# Mutating an antibody Fv against a Cro/Cl family regulator

The starting design is an antibody Fv whose heavy (VH) and light (VL) chains sit against a largely helical patch of a Cro/Cl family transcriptional regulator from Enterobacteriaceae.

Target: MNQITLKEYVKEHGQVRAGAALGVTQIAISKALRAGREIFVVISEEGTVSAFENKAFPSKRRSDETRA

Starting design: VH: QVQLQQSGPRLVRPSQTLSLTCAISGDSINSRDVLWSWIRQSPSRGLEWLGRTPDFFFDDNDYAVSVKSRITVNPDTSRNQFTLQLNSVTPEDTALYYCARLKDDESGNRFDYWGQGTLVTVSS VL: QSALTQPASVSGSPGQSITISCTGTSSDTGGHDNVSWYQQHPDKAPKVLLYDVSKRASGVSSRFSGSKSGNTASLTISGLQAEDQADYHCSSLTSDDETVFGGGTKLTVL

The predicted pose of the binder on its target:
Amino acid sequence: MNQITLKEYVKEHGQVRAGAALGVTQIAISKALRAGREIFVVISEEGTVSAFENKAFPSKRRSDETRA
Amino acid sequence: QVQLQQSGPRLVRPSQTLSLTCAISGDSINSRDVLWSWIRQSPSRGLEWLGRTPDFFFDDNDYAVSVKSRITVNPDTSRNQFTLQLNSVTPEDTALYYCARLKDDESGNRFDYWGQGTLVTVSS
Amino acid sequence: QSALTQPASVSGSPGQSITISCTGTSSDTGGHDNVSWYQQHPDKAPKVLLYDVSKRASGVSSRFSGSKSGNTASLTISGLQAEDQADYHCSSLTSDDETVFGGGTKLTVL
Repeated sequence: MNQITLKEYVKEHGQVRAGAALGVTQIAISKALRAGREIFVVISEEGTVSAFENKAFPSKRRSDETRA
Repeated sequence: QVQLQQSGPRLVRPSQTLSLTCAISGDSINSRDVLWSWIRQSPSRGLEWLGRTPDFFFDDNDYAVSVKSRITVNPDTSRNQFTLQLNSVTPEDTALYYCARLKDDESGNRFDYWGQGTLVTVSS
Repeated sequence: QSALTQPASVSGSPGQSITISCTGTSSDTGGHDNVSWYQQHPDKAPKVLLYDVSKRASGVSSRFSGSKSGNTASLTISGLQAEDQADYHCSSLTSDDETVFGGGTKLTVL
């Protein structure tokens, strides 16, 4: 299985293809990248594309910057 | 096959809330390759996008900066529809309001189905 | 004012070709090369003509074509017909994923 970051996957394939591969809109891909979400794309040996997100534990619910 | 049917009052007083509903047939509010949107049109401003339903991966709506403090767009899964609420309206909010489907797939994005339009007048 | 600039009006005679421009900044197009075009007849909702710069929506005549160079997208209508008389709107996504529309262009067929 190949694993790369969403950023790297989008750099190679573009947001439209990334959205189609993951079954979401290109807007969802764009928003995830702008938010700096830690998402990894997994390509199976059969060519199936999926993704997962690393999240901190405990998770951060709100940014103090947005409250300032 | 996809049809968007709008409903709601056509006259709203200043400072009140404008509320519109868009009922969907031939598609689902929960379709993953679409976002459901509100757009208005006036002679002075042309077409103006207002906002859309949340994406599957996000809890947050996208709203136009110009109305962000006053707008809410909510899906209603049980009725297969979505709503617009625009608070604290002024005469500048007088416009023809459309709901529309934003198709966002491997071919690109476009507003491929539109409601019939609702002319809303904000007046004393 | 609109983030995408279109001419207010254009005119042409039947059988001619006309071009409508849509100009933004790179931030107005957000790195998305997704420009879409809509035709609107009086008292009607807009109807999608083109998307992704040059792809025709289903049922749209090949007389409608699109292109983009730098920050300017163009809609070209060849073989102009009386029924082409309408308003034409361009649209794109900003870098913040907001939808923007051009100010609209009234096409008059002389």

Binder residues carry the prefix VH or VL, and all others belong to the target. Numbering is sequential along each chain and follows no antibody scheme. The VH loops cover target G23 to A28 and reach K31, A32 and R37, while CDR-L3 meets I27, S30 and R34. Every structure and outcome here comes from computation, with nothing measured.

## Step 1: VH F57→M

VH F57 in CDR-H2 rests on target V24. What happens with methionine there?

Prediction: Binding is essentially unchanged, and the starting design stays. Methionine keeps the V24 contact and adds a backbone hydrogen bond to R37, suggesting that the ring is dispensable.

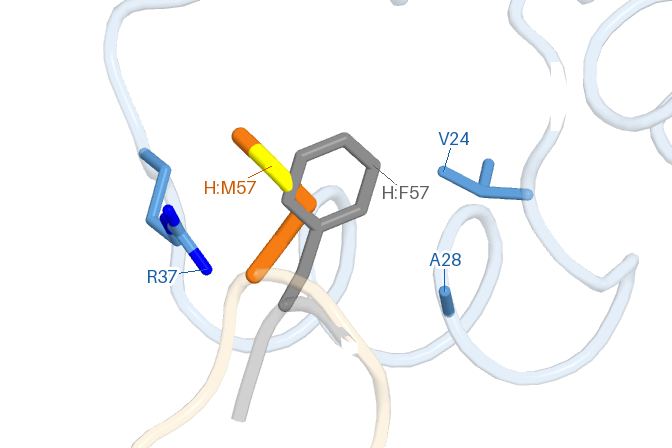
VH F57→M, with the old side chain gray, the new one orange, and target V24, A28 and R37 blue. Here and below, any dashes link polar atoms that lie close in one sampled model; the text goes by what most predictions agree on, which may be fewer bonds.

## Step 2: VL S95→L

VL S95 in CDR-L3 hydrogen-bonds to target R34 through its backbone. How does leucine compare?

Prediction: It ranks about the same and is not kept. The bond persists, presumably because it needs no particular side chain.

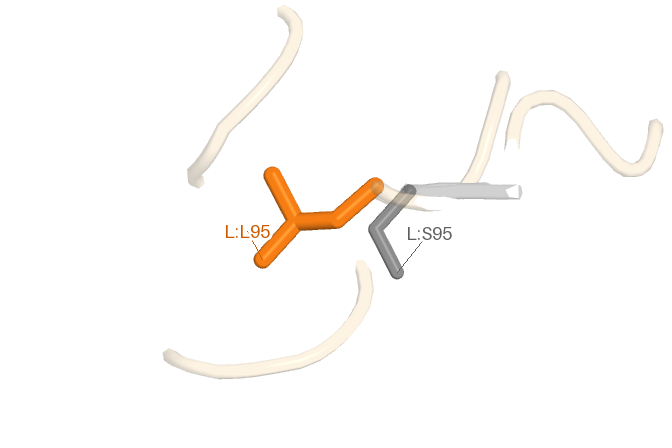
VL S95→L, with no target residue close enough to draw.

## Step 3: VH D55→N

VH D55 in CDR-H2 hydrogen-bonds to target T25 and touches A28. What does a neutral amide do here?

Prediction: Computed affinity holds level, so aspartate stays. The pose shifts, and asparagine only grazes G23, V24 and T25. A new salt bridge from VH D59 to K31 may offset that and the packing lost by VH F57 and VH F58.

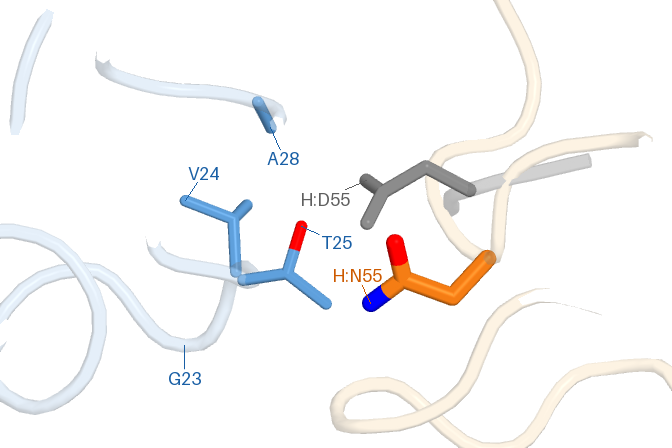
VH D55→N beside target G23, V24, T25 and A28.

## Step 4: VH D33→Y

VH D33 in CDR-H1 hardly reaches target T25. What follows if it becomes tyrosine?

Prediction: This variant is expected to be a stronger binder and becomes the best design so far. Tyrosine lies against G23 and V24, and in the shifted pose VH D55 gains contact with V24 and a hydrogen bond to the T25 backbone. Glycine leaves the target's backbone exposed, which probably suits a flat ring.

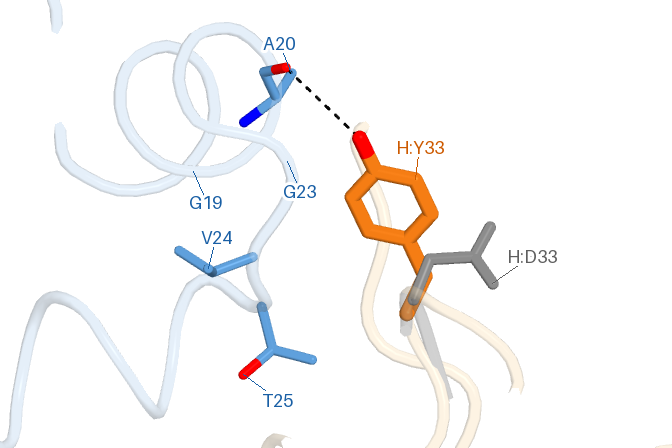
VH D33→Y with target G19, A20, G23, V24 and T25.

## Step 5: VL T29→I

VL T29 in CDR-L1 has no lasting contact with the target. Does isoleucine make a difference?

Prediction: The design ranks about the same, and threonine stays. Isoleucine does not engage the target either, and the contacts gained and lost elsewhere seem to balance.

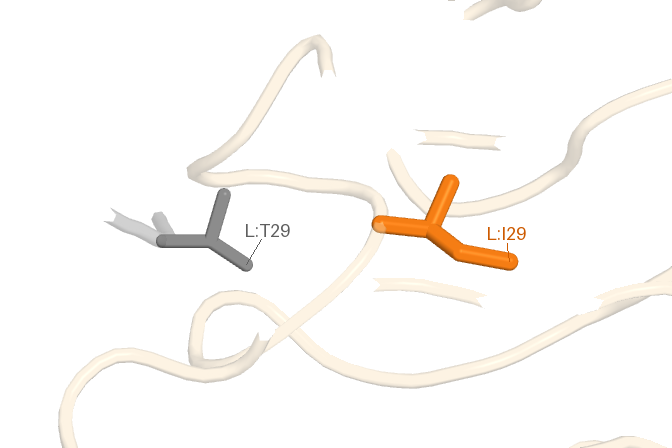
VL T29→I, with the old binder laid onto the new pose and no target residue near enough to draw.

## Step 6: VH R52→K

VH R52 in CDR-H2 leans on target I27. How does lysine, with the same charge, fare?

Prediction: It ranks far worse and is set aside. No reliable pose emerges, so contacts cannot explain the result. Arginine's broad guanidinium group may support the surface around I27 in a way lysine cannot.

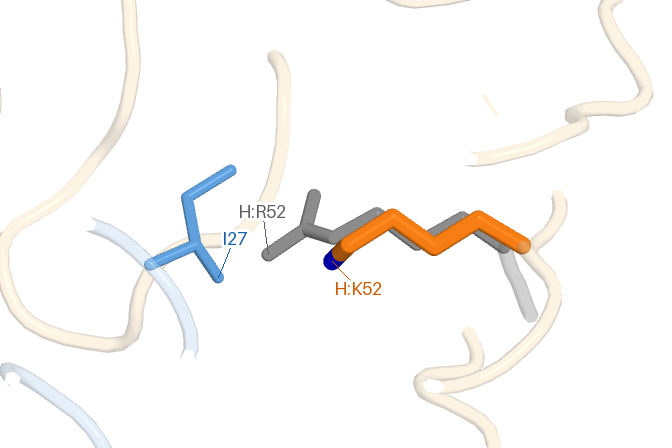
VH R52→K next to target I27.

## Step 7: VH D55→N

With VH Y33 present, VH D55 touches target V24, T25 and A28 and hydrogen-bonds to both the side chain and backbone of T25. What does asparagine do in this setting?

Prediction: The mutation is computed to be unfavorable and is dropped. The pose moves, asparagine merely brushes T25, and VH R52 leaves I27. This swap was neutral in step 3, so aspartate probably matters more now that it is more fully engaged.

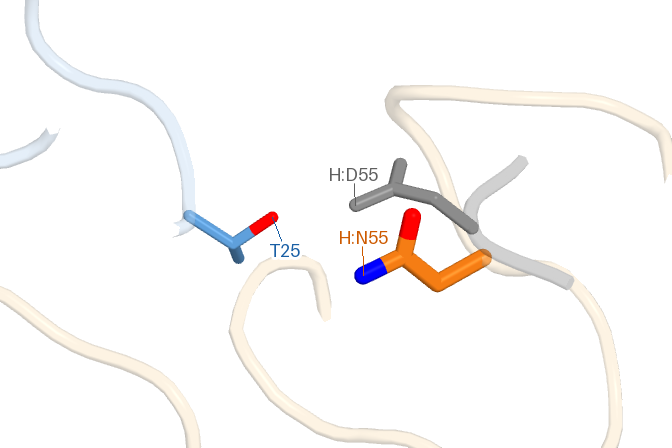
VH D55→N near target T25, with the old binder laid onto the new pose.

## Step 8: VH D104→V

VH D104 in CDR-H3 contacts target T25, Q26 and I27, hydrogen-bonding to the backbone of the latter two. What comes of valine?

Prediction: Modelled affinity decreases, so aspartate stays. Valine still touches T25 and I27 but makes neither bond. Backbone amides near the start of a helix often favor an acidic partner, a role that valine's packing apparently cannot replace.

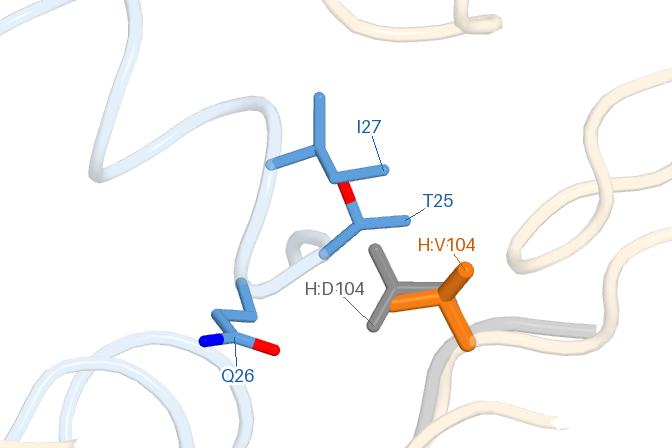
VH D104→V against target T25, Q26 and I27.

## Step 9: VH E106→R

VH E106 in CDR-H3 sits against target A20. What if its charge is reversed?

Prediction: The variant is expected to be a weaker binder and is not kept. Arginine still touches A20, but VH D55 loses its hold on V24 and the T25 backbone. Repulsion from nearby target R17 may contribute.

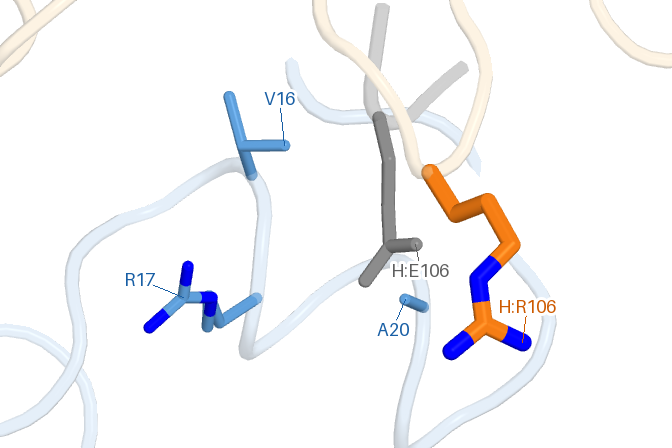
VH E106→R with target V16, R17 and A20.

## Step 10: VL D97→E

VL D97 in CDR-L3 touches target I27, hydrogen-bonds to S30 and forms a salt bridge with R34. How does a longer acid compare?

Prediction: It ranks worse, and aspartate remains. Glutamate keeps both polar interactions but lies against S30 and K31 instead of I27. Its extra length may drive the accompanying pose shift, in which VH D55 loses its bond to the T25 backbone.

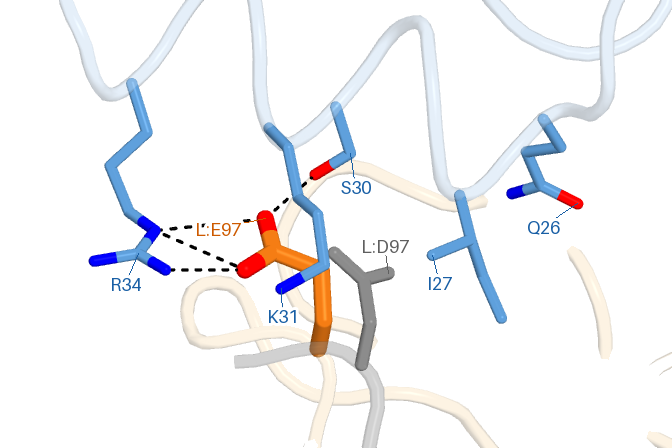
VL D97→E among target Q26, I27, S30, K31 and R34.

## Step 11: VL D97→F

What if the same aspartate, with its links to target I27, S30 and R34, becomes phenylalanine?

Prediction: Computed binding is reduced, and the mutation is dropped. In a shifted pose the ring rests on S30, K31 and R34, without the hydrogen bond or salt bridge. Together with glutamate, this suggests that both charge and short reach matter here.

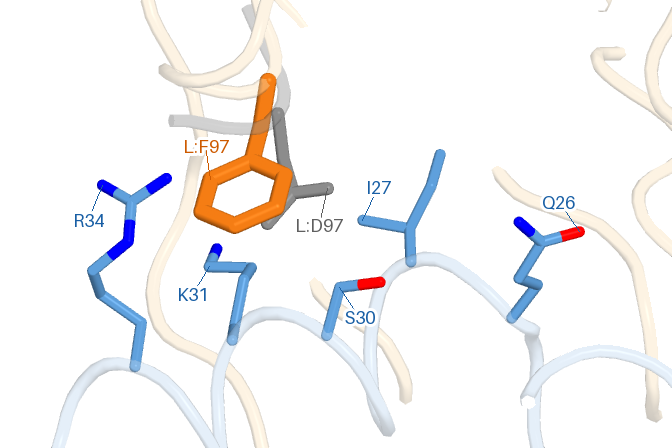
VL D97→F among target Q26, I27, S30, K31 and R34.

## Step 12: VH R32→H/L35→Y

In CDR-H1, VH R32 touches target G23, and VH L35 touches T25 and I27. What do histidine and tyrosine, respectively, do together?

Prediction: Expected binding is about unchanged, and neither is kept. Histidine makes no steady contact, while tyrosine retains leucine's partners and hydrogen-bonds to T25. VH R52 and VH D55 lose contacts, so gains and losses may cancel, though the two mutations cannot be judged separately.

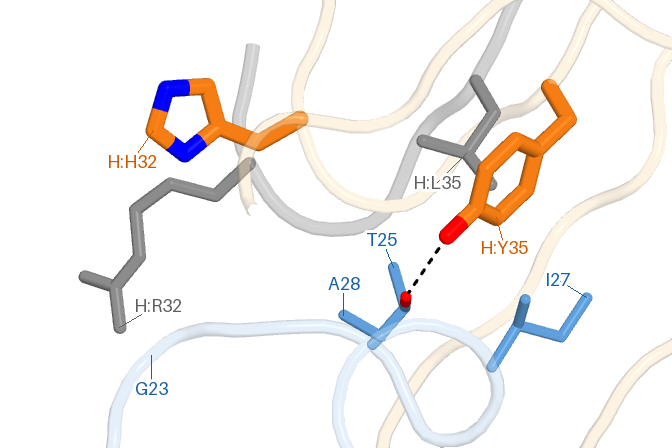
VH R32→H/L35→Y with target G23, T25, I27 and A28.

## Step 13: VH L102→Y

VH L102 in CDR-H3 only skims target I27. What does the larger tyrosine bring?

Prediction: The mutation is computed to be neutral, and leucine stays. Tyrosine settles onto I27, but the pose shifts and VH R52 loses that residue, so one contact appears to replace another.

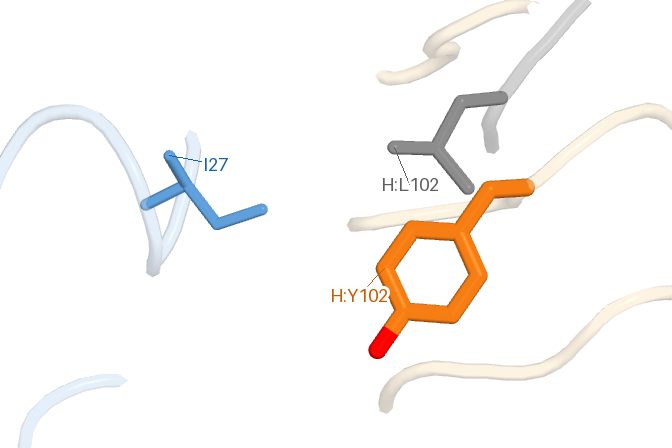
VH L102→Y beside target I27.

## Step 14: VH N109→I

VH N109 in CDR-H3 makes glancing contact with target Q26. How does isoleucine fare?

Prediction: Computed affinity increases, making this the best design so far. Isoleucine packs against Q26, plausibly covering the nonpolar stem of that side chain. This seems to outweigh the packing lost between VH R32 and G23 and between VH D104 and I27.

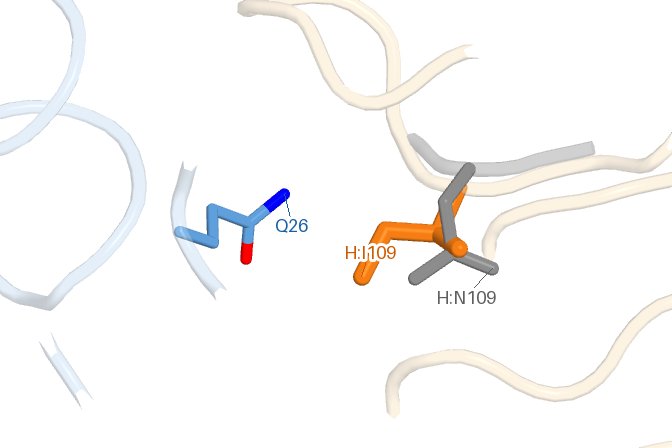
VH N109→I beside target Q26.

## Step 15: VL L93→V

VL L93 in CDR-L3 rests against target I27. What happens when it shortens to valine?

Prediction: The design ranks about the same, so leucine remains. Valine still reaches I27, suggesting that either aliphatic side chain serves.

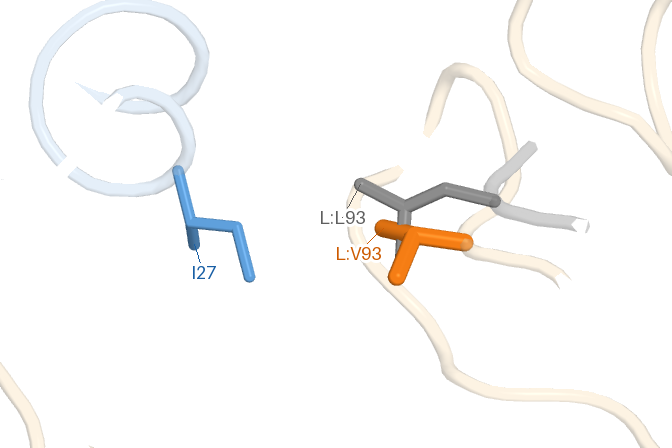
VL L93→V next to target I27.

## Step 16: VH P54→G/F57→G

In CDR-H2, VH P54 has no stable target contact, and VH F57 lies on target V24. What if both become glycine?

Prediction: Modelled binding is improved, and the pair joins the best design so far. VH G54 just brushes K31, and VH G57 has no steady partner. However, VH F58 gains a backbone hydrogen bond to R37, VH D59 meets K31 and VH L35 meets T25, while VH R32 loses its bond to G23. Added flexibility may let the loop settle, but neither mutation can be credited alone.

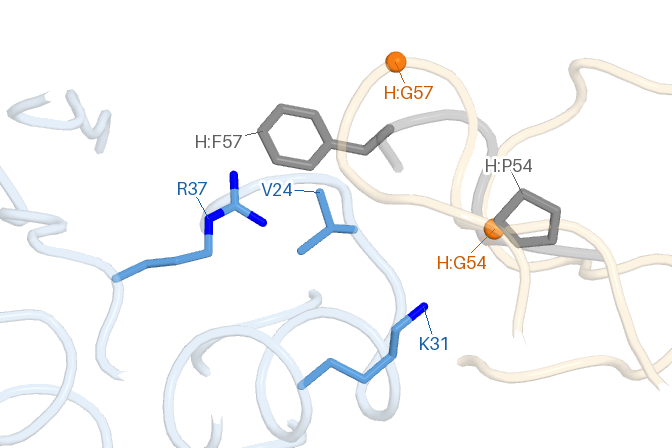
VH P54→G/F57→G with target V24, K31 and R37.

## Step 17: VL N34→G

VL N34 in CDR-L1 makes no persistent target contact. What does glycine do in this loop?

Prediction: Computed binding is essentially unchanged, and asparagine stays. Glycine also lacks a target partner, which likely explains the indifference.

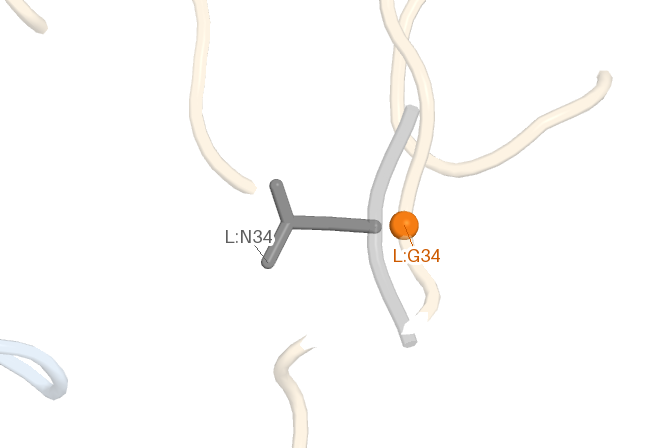
VL N34→G, with no target residue close enough to draw.

## What the target wants from a binder

The best design overall carries VH D33→Y/P54→G/F57→G/N109→I. It ranks far better than the start, and its interface is predicted with moderate confidence.

Final design: VH: QVQLQQSGPRLVRPSQTLSLTCAISGDSINSRYVLWSWIRQSPSRGLEWLGRTGDFGFDDNDYAVSVKSRITVNPDTSRNQFTLQLNSVTPEDTALYYCARLKDDESGIRFDYWGQGTLVTVSS VL: QSALTQPASVSGSPGQSITISCTGTSSDTGGHDNVSWYQQHPDKAPKVLLYDVSKRASGVSSRFSGSKSGNTASLTISGLQAEDQADYHCSSLTSDDETVFGGGTKLTVL

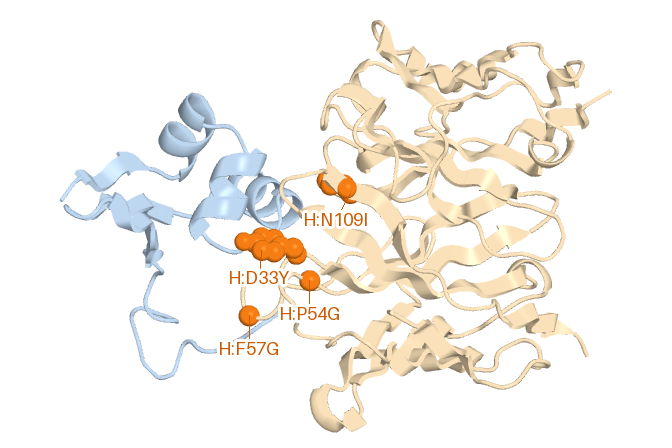
The whole final complex, with the target pale blue, the binder pale orange, and side chains that differ from the start as orange spheres.

Along target G23 to I27, the predictions favor an aromatic ring at VH 33 over G23 and V24, with aspartates at VH 55 and VH 104 bonding to the backbone. Around I27 they favor arginine at VH 52 and accept leucine or valine at VL 93. Isoleucine is preferred at VH 109, although its Q26 contact is not a steady feature of the final model.

The target's basic residues are met by acids: VH D59 and VH D62 pair with K31, and VL D96 and VL D97 with R34. The glycine pair in CDR-H2 is favored too, with VH F58 spanning V24, A28, A32 and R37.

The predictions argue most strongly against lysine at VH 52. They also disfavor valine at VH 104, arginine at VH 106, a longer or aromatic side chain at VL 97 and, once VH Y33 is present, asparagine at VH 55.